# Nanobody variants against a stress-response A/B barrel domain-containing protein

The target is a eukaryotic stress-response A/B barrel domain-containing protein: MAIRHVVMFQFVETATATQRQAVRDGLRALKARIPEIKAIQCNHDAGLQPTGNFDFCATVDFESINDYKVYQTHADHQQLIAEAIKPILKARAAVQFELE

The starting nanobody, numbered sequentially along its chain, is: QVQLQESGGGLVQPGGSLRLSCAASGRTDGITYSSWFRQAPGKEREFVATALASSSLRFYADSVQGRFTVSRDNAKNTVYLQMNSLKPEDTAVYYCAIYREESDDEEYEYWGQGTQVTVSS

In silico complex, binder last:
């Protein structure tokens, strides 16, 4: 059962451009590290709405629920969360849904 | 539009050290991260290490953790892999990959031709 994980972040106002870039680049680099990632796409909000949007979105595709769980608990993914994401994170929203 | 040249491979005894280099030329603006991979005969290509351009974060395969160090010299557009305490199991062709953001915010992958590392007594 294929799974799509979608996560959105709001960053604290004090987050620098370099800190925000490290989140995007770190997530994209996990593709090379974690073979269970079937596809990943992530970027900063495009600024098309004046208010209400989150700052960042990532979509990550997996071939199975087990592959998603490998990603979820992977040490390098957790390192990225602890060192790059959490220090600038204001809010997070996420969903995982089945792909047809 | 990006050319990669790996160097620094060779024959070394177990316990020895080598330093691999990957020099990028051409369109080198927008490099977001760089990775090393390796492929032994009859095996699939496997991940070795990653260095991000915008932070000090580094990722390593479990088999090389503590022995290999990846680093970048942004002024020279060069990525290094310092390989210490080499084992016969490290014998492989080592490939550099560079990931570059293009003007459409899409990320593109560029590969070098590889450099041979042989660890043998």
């Amino acid at each position: 059962m294929a799974i799509r994980h979608v996560v959105m972040f709001q960053f604290v106002e004090t987050a620098t451009a370099t800190q925000r870039q490290a989140v995007r680049d770190g997530l994209r680099a996990l593709k090379a590290r974690i073979p269970e990632i079937k596809a990943i796409q992530c970027n900063h909000d495009a600024g098309l709405q004046p208010t209400g949007n989150f700052d960042f979105c990532a979509t990550v595709d997996f071939e199975s629920i087990n592959d998603y769980k490998v990603y979820q608990t992977h040490a390098d993914h957790q390192q990225l969360i602890a060192e790059a994401i959490k220090p600038i994170l204001k809010a997070r929203a996420a969903v995982q849904f089945e792909l047809e | 539009q990006v050319q990669l040249q790996e160097s620094g491979g060779g024959l070394v005894q177990p316990g020895g050290s080598l330093r691999l280099s990957c020099a990028a030329s051409g369109r080198t603006d927008g490099i977001t991260y760089s990775s090393w991979f390796r492929q032994a005969p009859g095996k699939e290509r496997e991940f070795v290490a990653t260095a991000l351009a915008s932070s000090s974060l580094r990722f390593y395969a479990d088999s090389v953790q503590g022995r290999f160090t990846v680093s970048r010299d942004n002024a020279k557009n060069t990525v290094y892999l310092q390989m210490n305490s080499l084992k016969p199991e490290d014998t492989a062709v080592y490939y550099c990959a560079i990931y570059r953001e293009e003007s459409d915010d899409e990320e593109y992958e560029y590969w070098g031709q590889g450099t041979q590392v042989t660890v043998s007594s």

All structures and binding effects here are computed predictions, and none has been measured in an experiment.

## S54→G

The template, meaning the best design so far, is initially the starting nanobody. Its S54, in CDR2, hydrogen bonds to the target's D25. For the S54→G variant, the interface is predicted to bind far worse. The model finds no reliable placement on the target. Glycine removes the whole side chain and frees the backbone, which may leave the loop too loose.

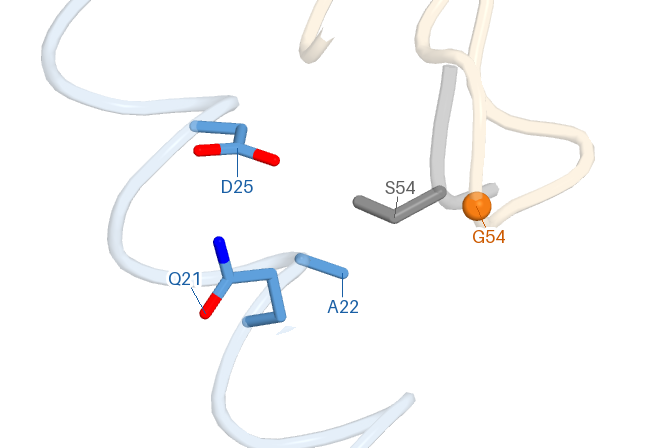
S54→G near target Q21, A22 and D25, with the old side chain in gray, the new one in orange and target residues in blue. The close-ups each come from a single predicted structure, whose polar contacts are dashed; the discussion ignores those that don't recur across predictions.

## E107→L

E107, in CDR3, only grazes the target's R28. Taken alone, E107→L may well bind much less tightly than the template, according to the prediction. No dependable complex emerges. So light a contact hardly explains the loss, although a negative charge near the arginine could help even at a distance.

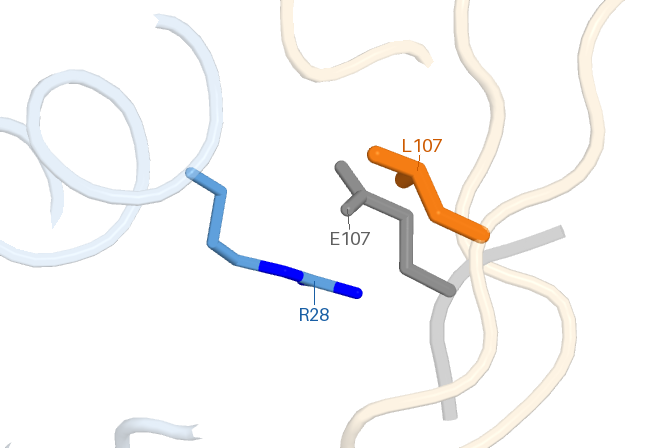
E107→L beside target R28.

## L52→S

L52, in CDR2, rests against G26 in a target helix. Should L52→S be made, recognition of the target is expected to deteriorate sharply. The nanobody's position becomes uncertain. A glycine leaves a flat patch on a helix, and serine is probably too small and polar to cover it.

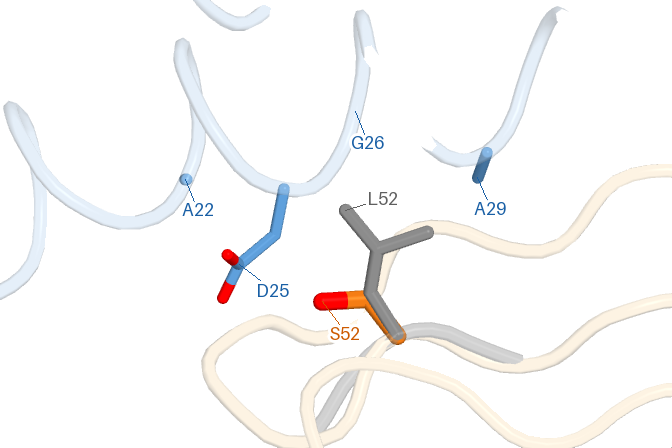
L52→S overlaid on the template's pose, near target A22, D25, G26 and A29.

## L57→F

L57, in CDR2, lies against Q79, L80 and E83 on another target helix. The predicted verdict on L57→F is a large loss, with no well-defined complex. Phenylalanine is also hydrophobic, so the likely problem is shape: its rigid ring may not fit where leucine does.

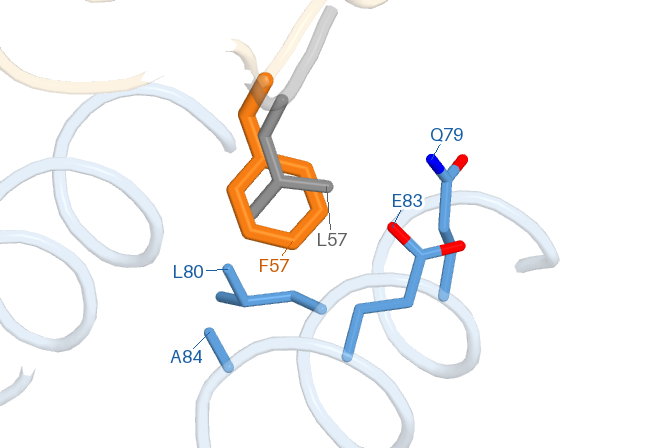
L57→F with target Q79, L80, E83 and A84.

## F59→V

F59, in CDR2, spans both helices, touching the target's A29, L30 and D76. For the F59→V variant, modelled binding is much worse, and the docking is unreliable. Valine probably lacks the reach to bridge the helices and bury their nonpolar surface.

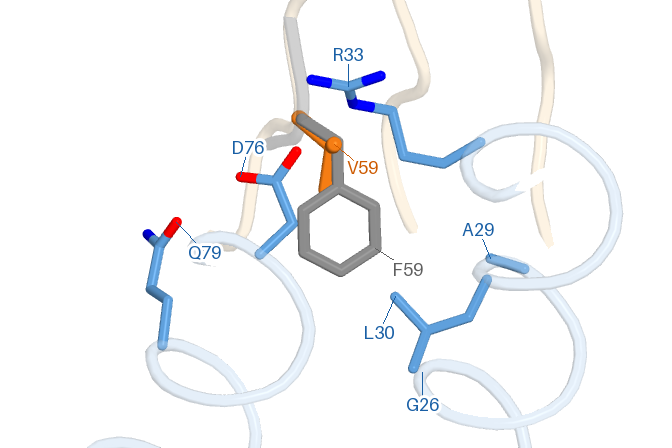
F59→V overlaid on the template's pose, near target A29, L30, R33 and D76.

## L52→I + L57→Y + E107→L

In the template, L52 contacts the target's G26, L57 meets Q79, L80 and E83, and E107 brushes R28. This variant is predicted to bind far less tightly. No convincing arrangement of the pair appears. E107→L is costly by itself, and tyrosine resembles the ring already tried at 57, so the result says little about isoleucine at 52.

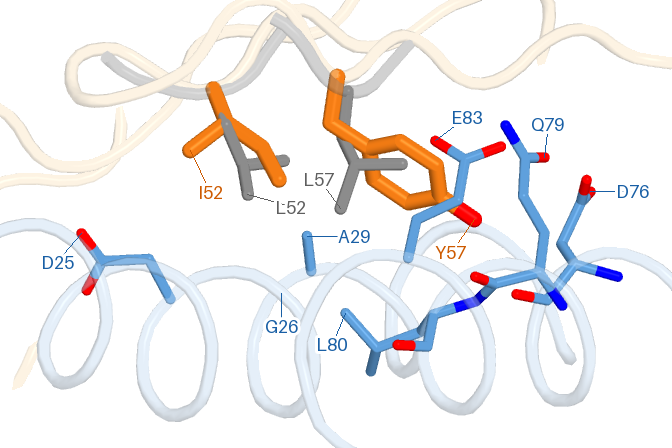
L57→Y and L52→I overlaid on the template's pose, near target G26, A29, Q79, L80 and E83.

## T32→I + S54→N + L57→R

T32, in CDR1, leans on the target's D25, which also hydrogen bonds to the binder's S54. L57 covers target Q79, L80 and E83. With these mutations, recognition is expected to deteriorate greatly, and the binding mode is unresolved. Arginine could in principle pair with E83, but it also puts charge beside L80. All three side chains grow, so crowding is possible at any of them.

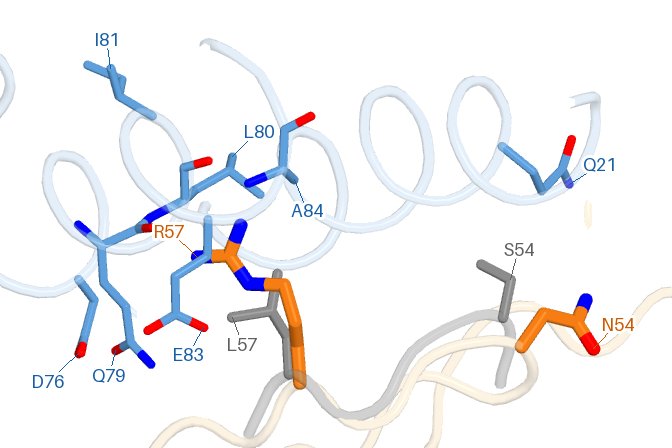
L57→R and S54→N overlaid on the template's pose, near target Q21, Q79, L80 and E83.

## T50→S + L52→N + L57→V

All three sit in CDR2, where T50 skims the target's A29, L52 covers G26, and L57 touches Q79, L80 and E83. The computed verdict is a heavy loss. The model cannot settle on a complex. Each replacement gives up nonpolar surface, which plausibly weakens the loop's hold, though their shares cannot be separated.

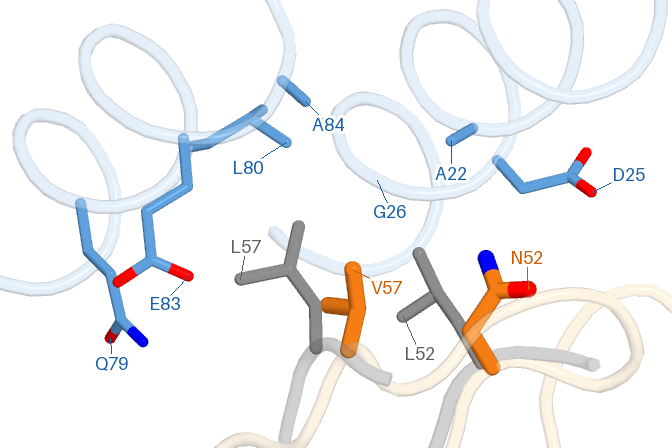
L57→V and L52→N overlaid on the template's pose, near target D25, G26, Q79, L80 and E83.

## Y33→V + L57→Y + F59→I

Y33, in CDR1, lies on the target's R28 and A29. L57 contacts target Q79, L80 and E83, and F59 contacts A29, L30 and D76. For this variant, the interface is predicted to bind far worse, with no trustworthy placement. Two rings are removed and one is added elsewhere, probably spoiling the fit to the helices.

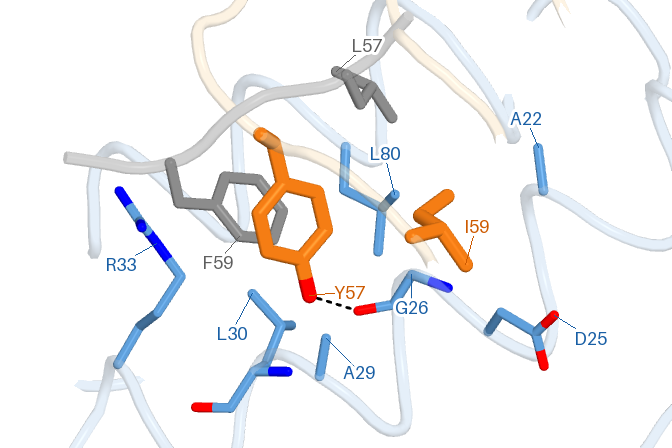
L57→Y and F59→I with target G26, A29, L30, R33 and L80.

## T32→S + Y33→R + F59→G

T32 touches the target's D25, Y33 covers R28 and A29, and F59 reaches A29, L30 and D76. Together, the mutations are expected to bind much less tightly than the template. The orientation on the target is uncertain. Glycine deletes even more of F59 than valine does, and arginine at 33 could repel target R28. Either might suffice.

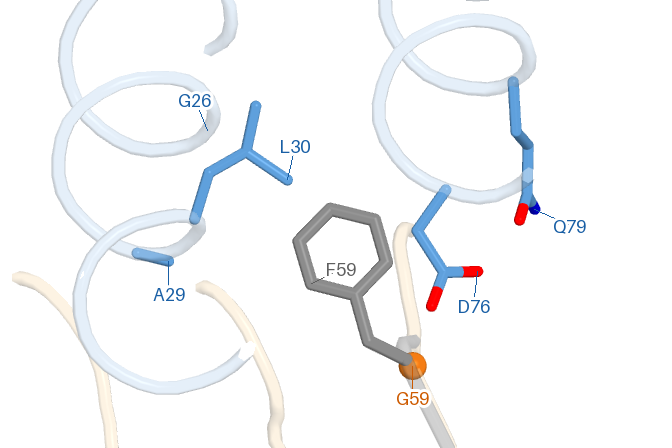
F59→G overlaid on the template's pose, near target A29, L30 and D76.

## T32→A

The binder's T32 packs against the target's D25. Should T32→A be made, recognition is predicted to improve. Alanine keeps the contact with D25, so threonine's hydroxyl and branch appear dispensable. The smaller residue may let CDR1 sit more comfortably, although no new contact accounts for the gain. This variant becomes the template.

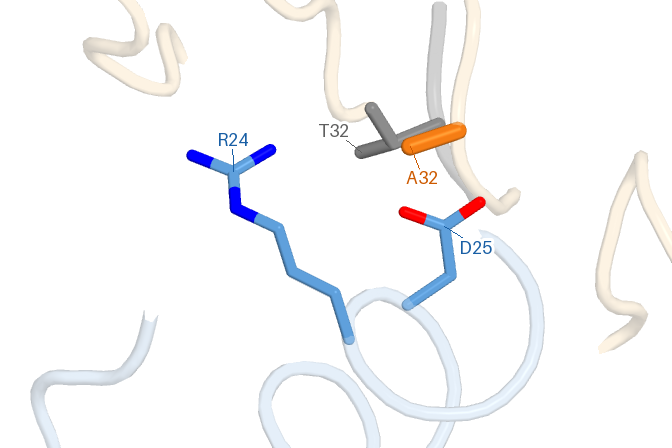
T32→A beside target R24 and D25.

## S54→A

In the new template, S54 touches the target's A22 and hydrogen bonds to both its backbone and D25. The modelled verdict on S54→A is a gain. Alanine gives up those bonds and nestles against target Q21 and A22. Set beside the glycine result, this suggests that a small side chain, offering packing and backbone restraint, matters more than the hydroxyl. S54→A is carried forward.

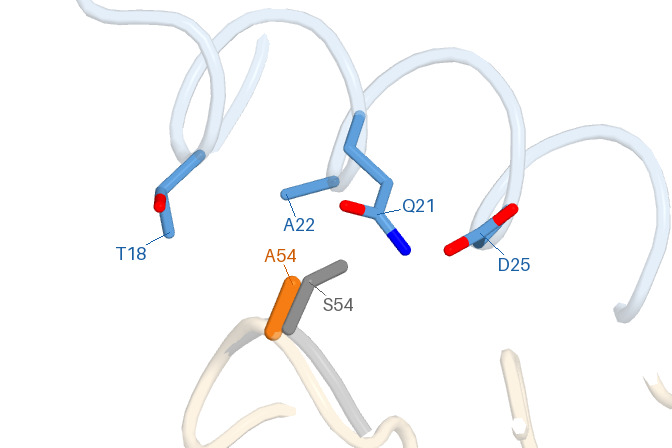
S54→A with target T18, Q21, A22 and D25.

## Y33→S + L52→P

Y33 rests on the target's R28 and A29, while L52 now touches both D25 and G26. For this variant, predicted binding is much worse, and no clear complex forms in the model. Serine removes a broad packing surface and proline may distort CDR2, but neither effect is isolated.

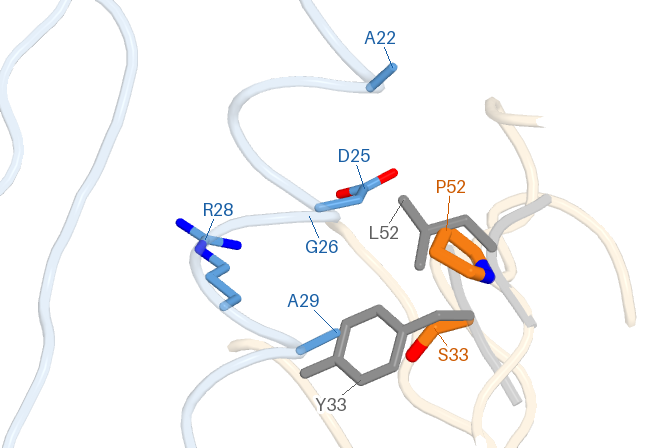
L52→P and Y33→S overlaid on the template's pose, near target D25, G26, R28 and A29.

## A53→V + D105→E

A53, in CDR2, has no consistent target contact. D105, in CDR3, lightly brushes the target's R24, R28 and N43. This variant may well bind more tightly than the template, the prediction indicates. Neither new residue touches the target consistently, and the binder's E101 loses its salt bridge to target R24, so the contacts do not explain the improvement. Both mutations join the template.

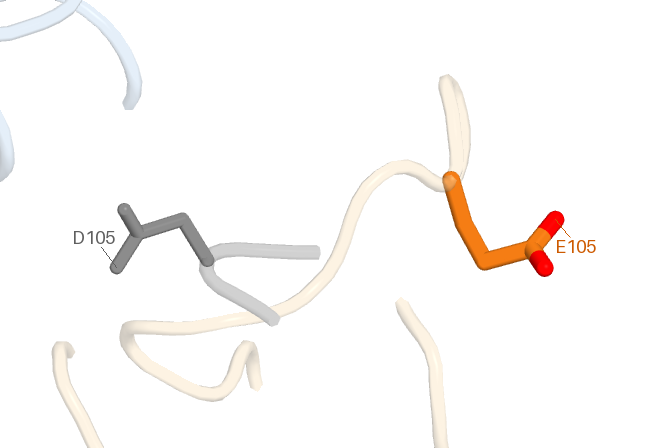
D105→E, with the old binder laid onto the new pose and no target residue close enough to draw.

## E109→V

E109, in CDR3, makes no lasting contact with the target. Should E109→V be made, recognition is expected to continue about unaltered. Valine also stays clear. Elsewhere, binder E101 regains its salt bridge to R24 and E107 settles against R28, while Y33 and L52 lose contact with the target's D25. These shifts may roughly cancel, and the template keeps E109.

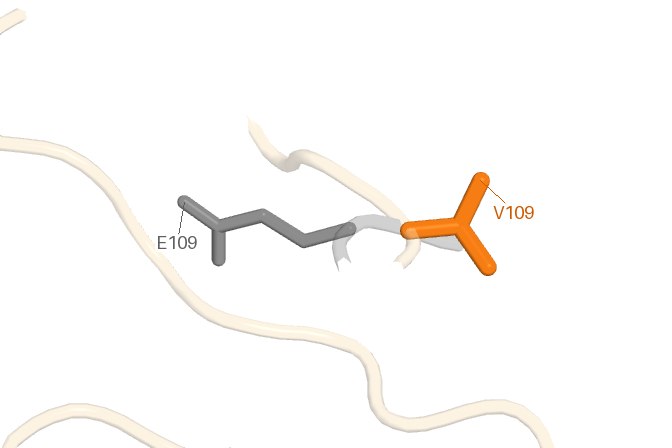
E109→V, with no target residue close enough to draw.

## Y33→W + E101→N

Y33 now contacts the target's D25, R28 and A29. E101, in CDR3, touches target Q21, makes a backbone hydrogen bond to R24, and sits near the like-charged D25. The predicted verdict is a large loss, without a credible docked structure. Asparagine should ease the repulsion, so the bulk of tryptophan is a plausible culprit, though the two are not tested separately.

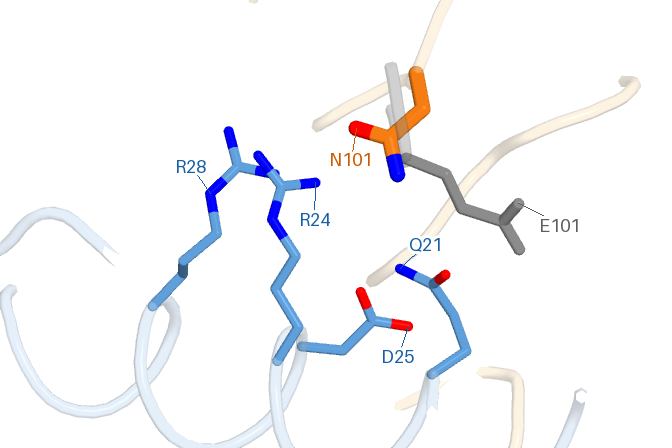
E101→N overlaid on the template's pose, near target Q21, R24, D25 and R28.

## A32→N + L57→H + Y108→F

The binder's A32 touches the target's D25, and L57 meets Q79, L80 and E83. Y108, in CDR3, has no regular contact. For this variant, the interface is computed to bind far worse, and its geometry is in doubt. Histidine puts another ring at 57, and asparagine enlarges a position where shrinking helps. Both are likelier causes than Y108→F.

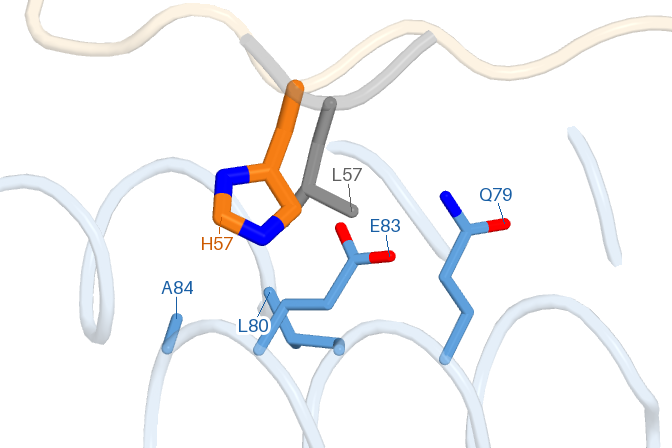
L57→H with target Q79, L80, E83 and A84.

## L52→I + E101→F + Y108→E

L52 lies on the target's D25 and G26. E101 contacts target Q21 and, through a backbone hydrogen bond, R24, with its charge close to D25. Y108 makes no steady contact. The combined variant is predicted to bind more tightly than the template.

I52 now touches target A29, F101 packs against R24 and R28, and E108 remains off the interface. The binder's D104 gains packing and a hydrogen bond with target H44, and E105 gains a hydrogen bond to N43. Phenylalanine removes a charge near D25 and offers a ring to two arginines, which may help CDR3 reach the target's strand. No mutation can be credited alone, but isoleucine is evidently tolerated at 52 in this setting. All three are kept.

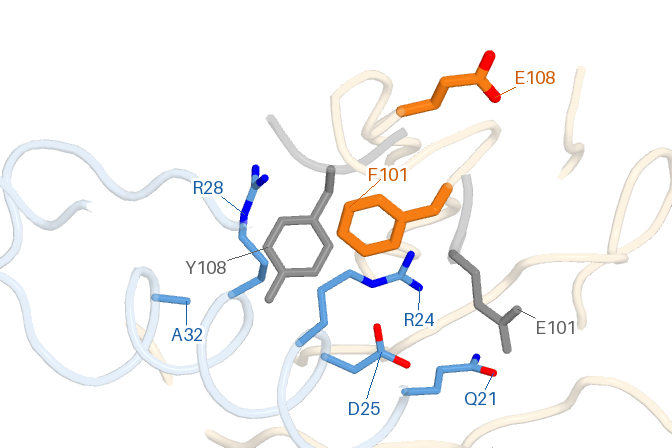
E101→F and Y108→E with target Q21, R24, D25, R28 and A32.

## The final design

The best design carries T32→A, L52→I, A53→V, S54→A, E101→F, D105→E and Y108→E. It is predicted to bind far better than the starting nanobody, with a confidently modelled interface.

Its sequence is: QVQLQESGGGLVQPGGSLRLSCAASGRTDGIAYSSWFRQAPGKEREFVATAIVASSLRFYADSVQGRFTVSRDNAKNTVYLQMNSLKPEDTAVYYCAIYRFESDEEEEEYWGQGTQVTVSS

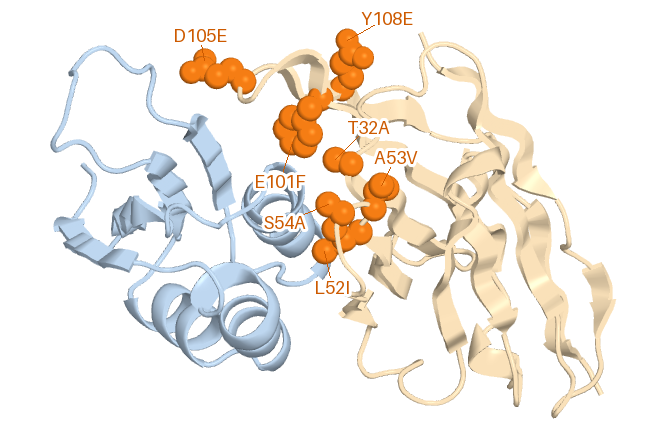
The final complex, with the target in pale blue, the binder in pale orange and side chains that differ from the start as orange spheres.

## What this target wants

The predictions favor hydrophobic side chains of well-matched shape across the two helices. Binder L57 covers target Q79, L80 and E83, while F59 reaches A29, L30, R33 and D76. Y33 lies on target R28 and A29, and leucine or isoleucine suits position 52. Framework F37 and F47 add packing on the target's A32. Alanine is favored at binder positions 32 and 54, facing target D25 and Q21 and A22, respectively.

Around this core, the favored design meets the target's arginines with acids: D62 pairs with R33, D104 with R24, and E107 with R28. F101 packs against R24 and R28, and D104 and E105 hydrogen bond to target H44 and N43.

The predictions argue against glycine at 54, serine at 52, a ring at 57, a smaller residue at 59 and leucine at 107. Every variant that replaces L57 or Y33 fares much worse, although Y33 is only ever changed alongside other residues.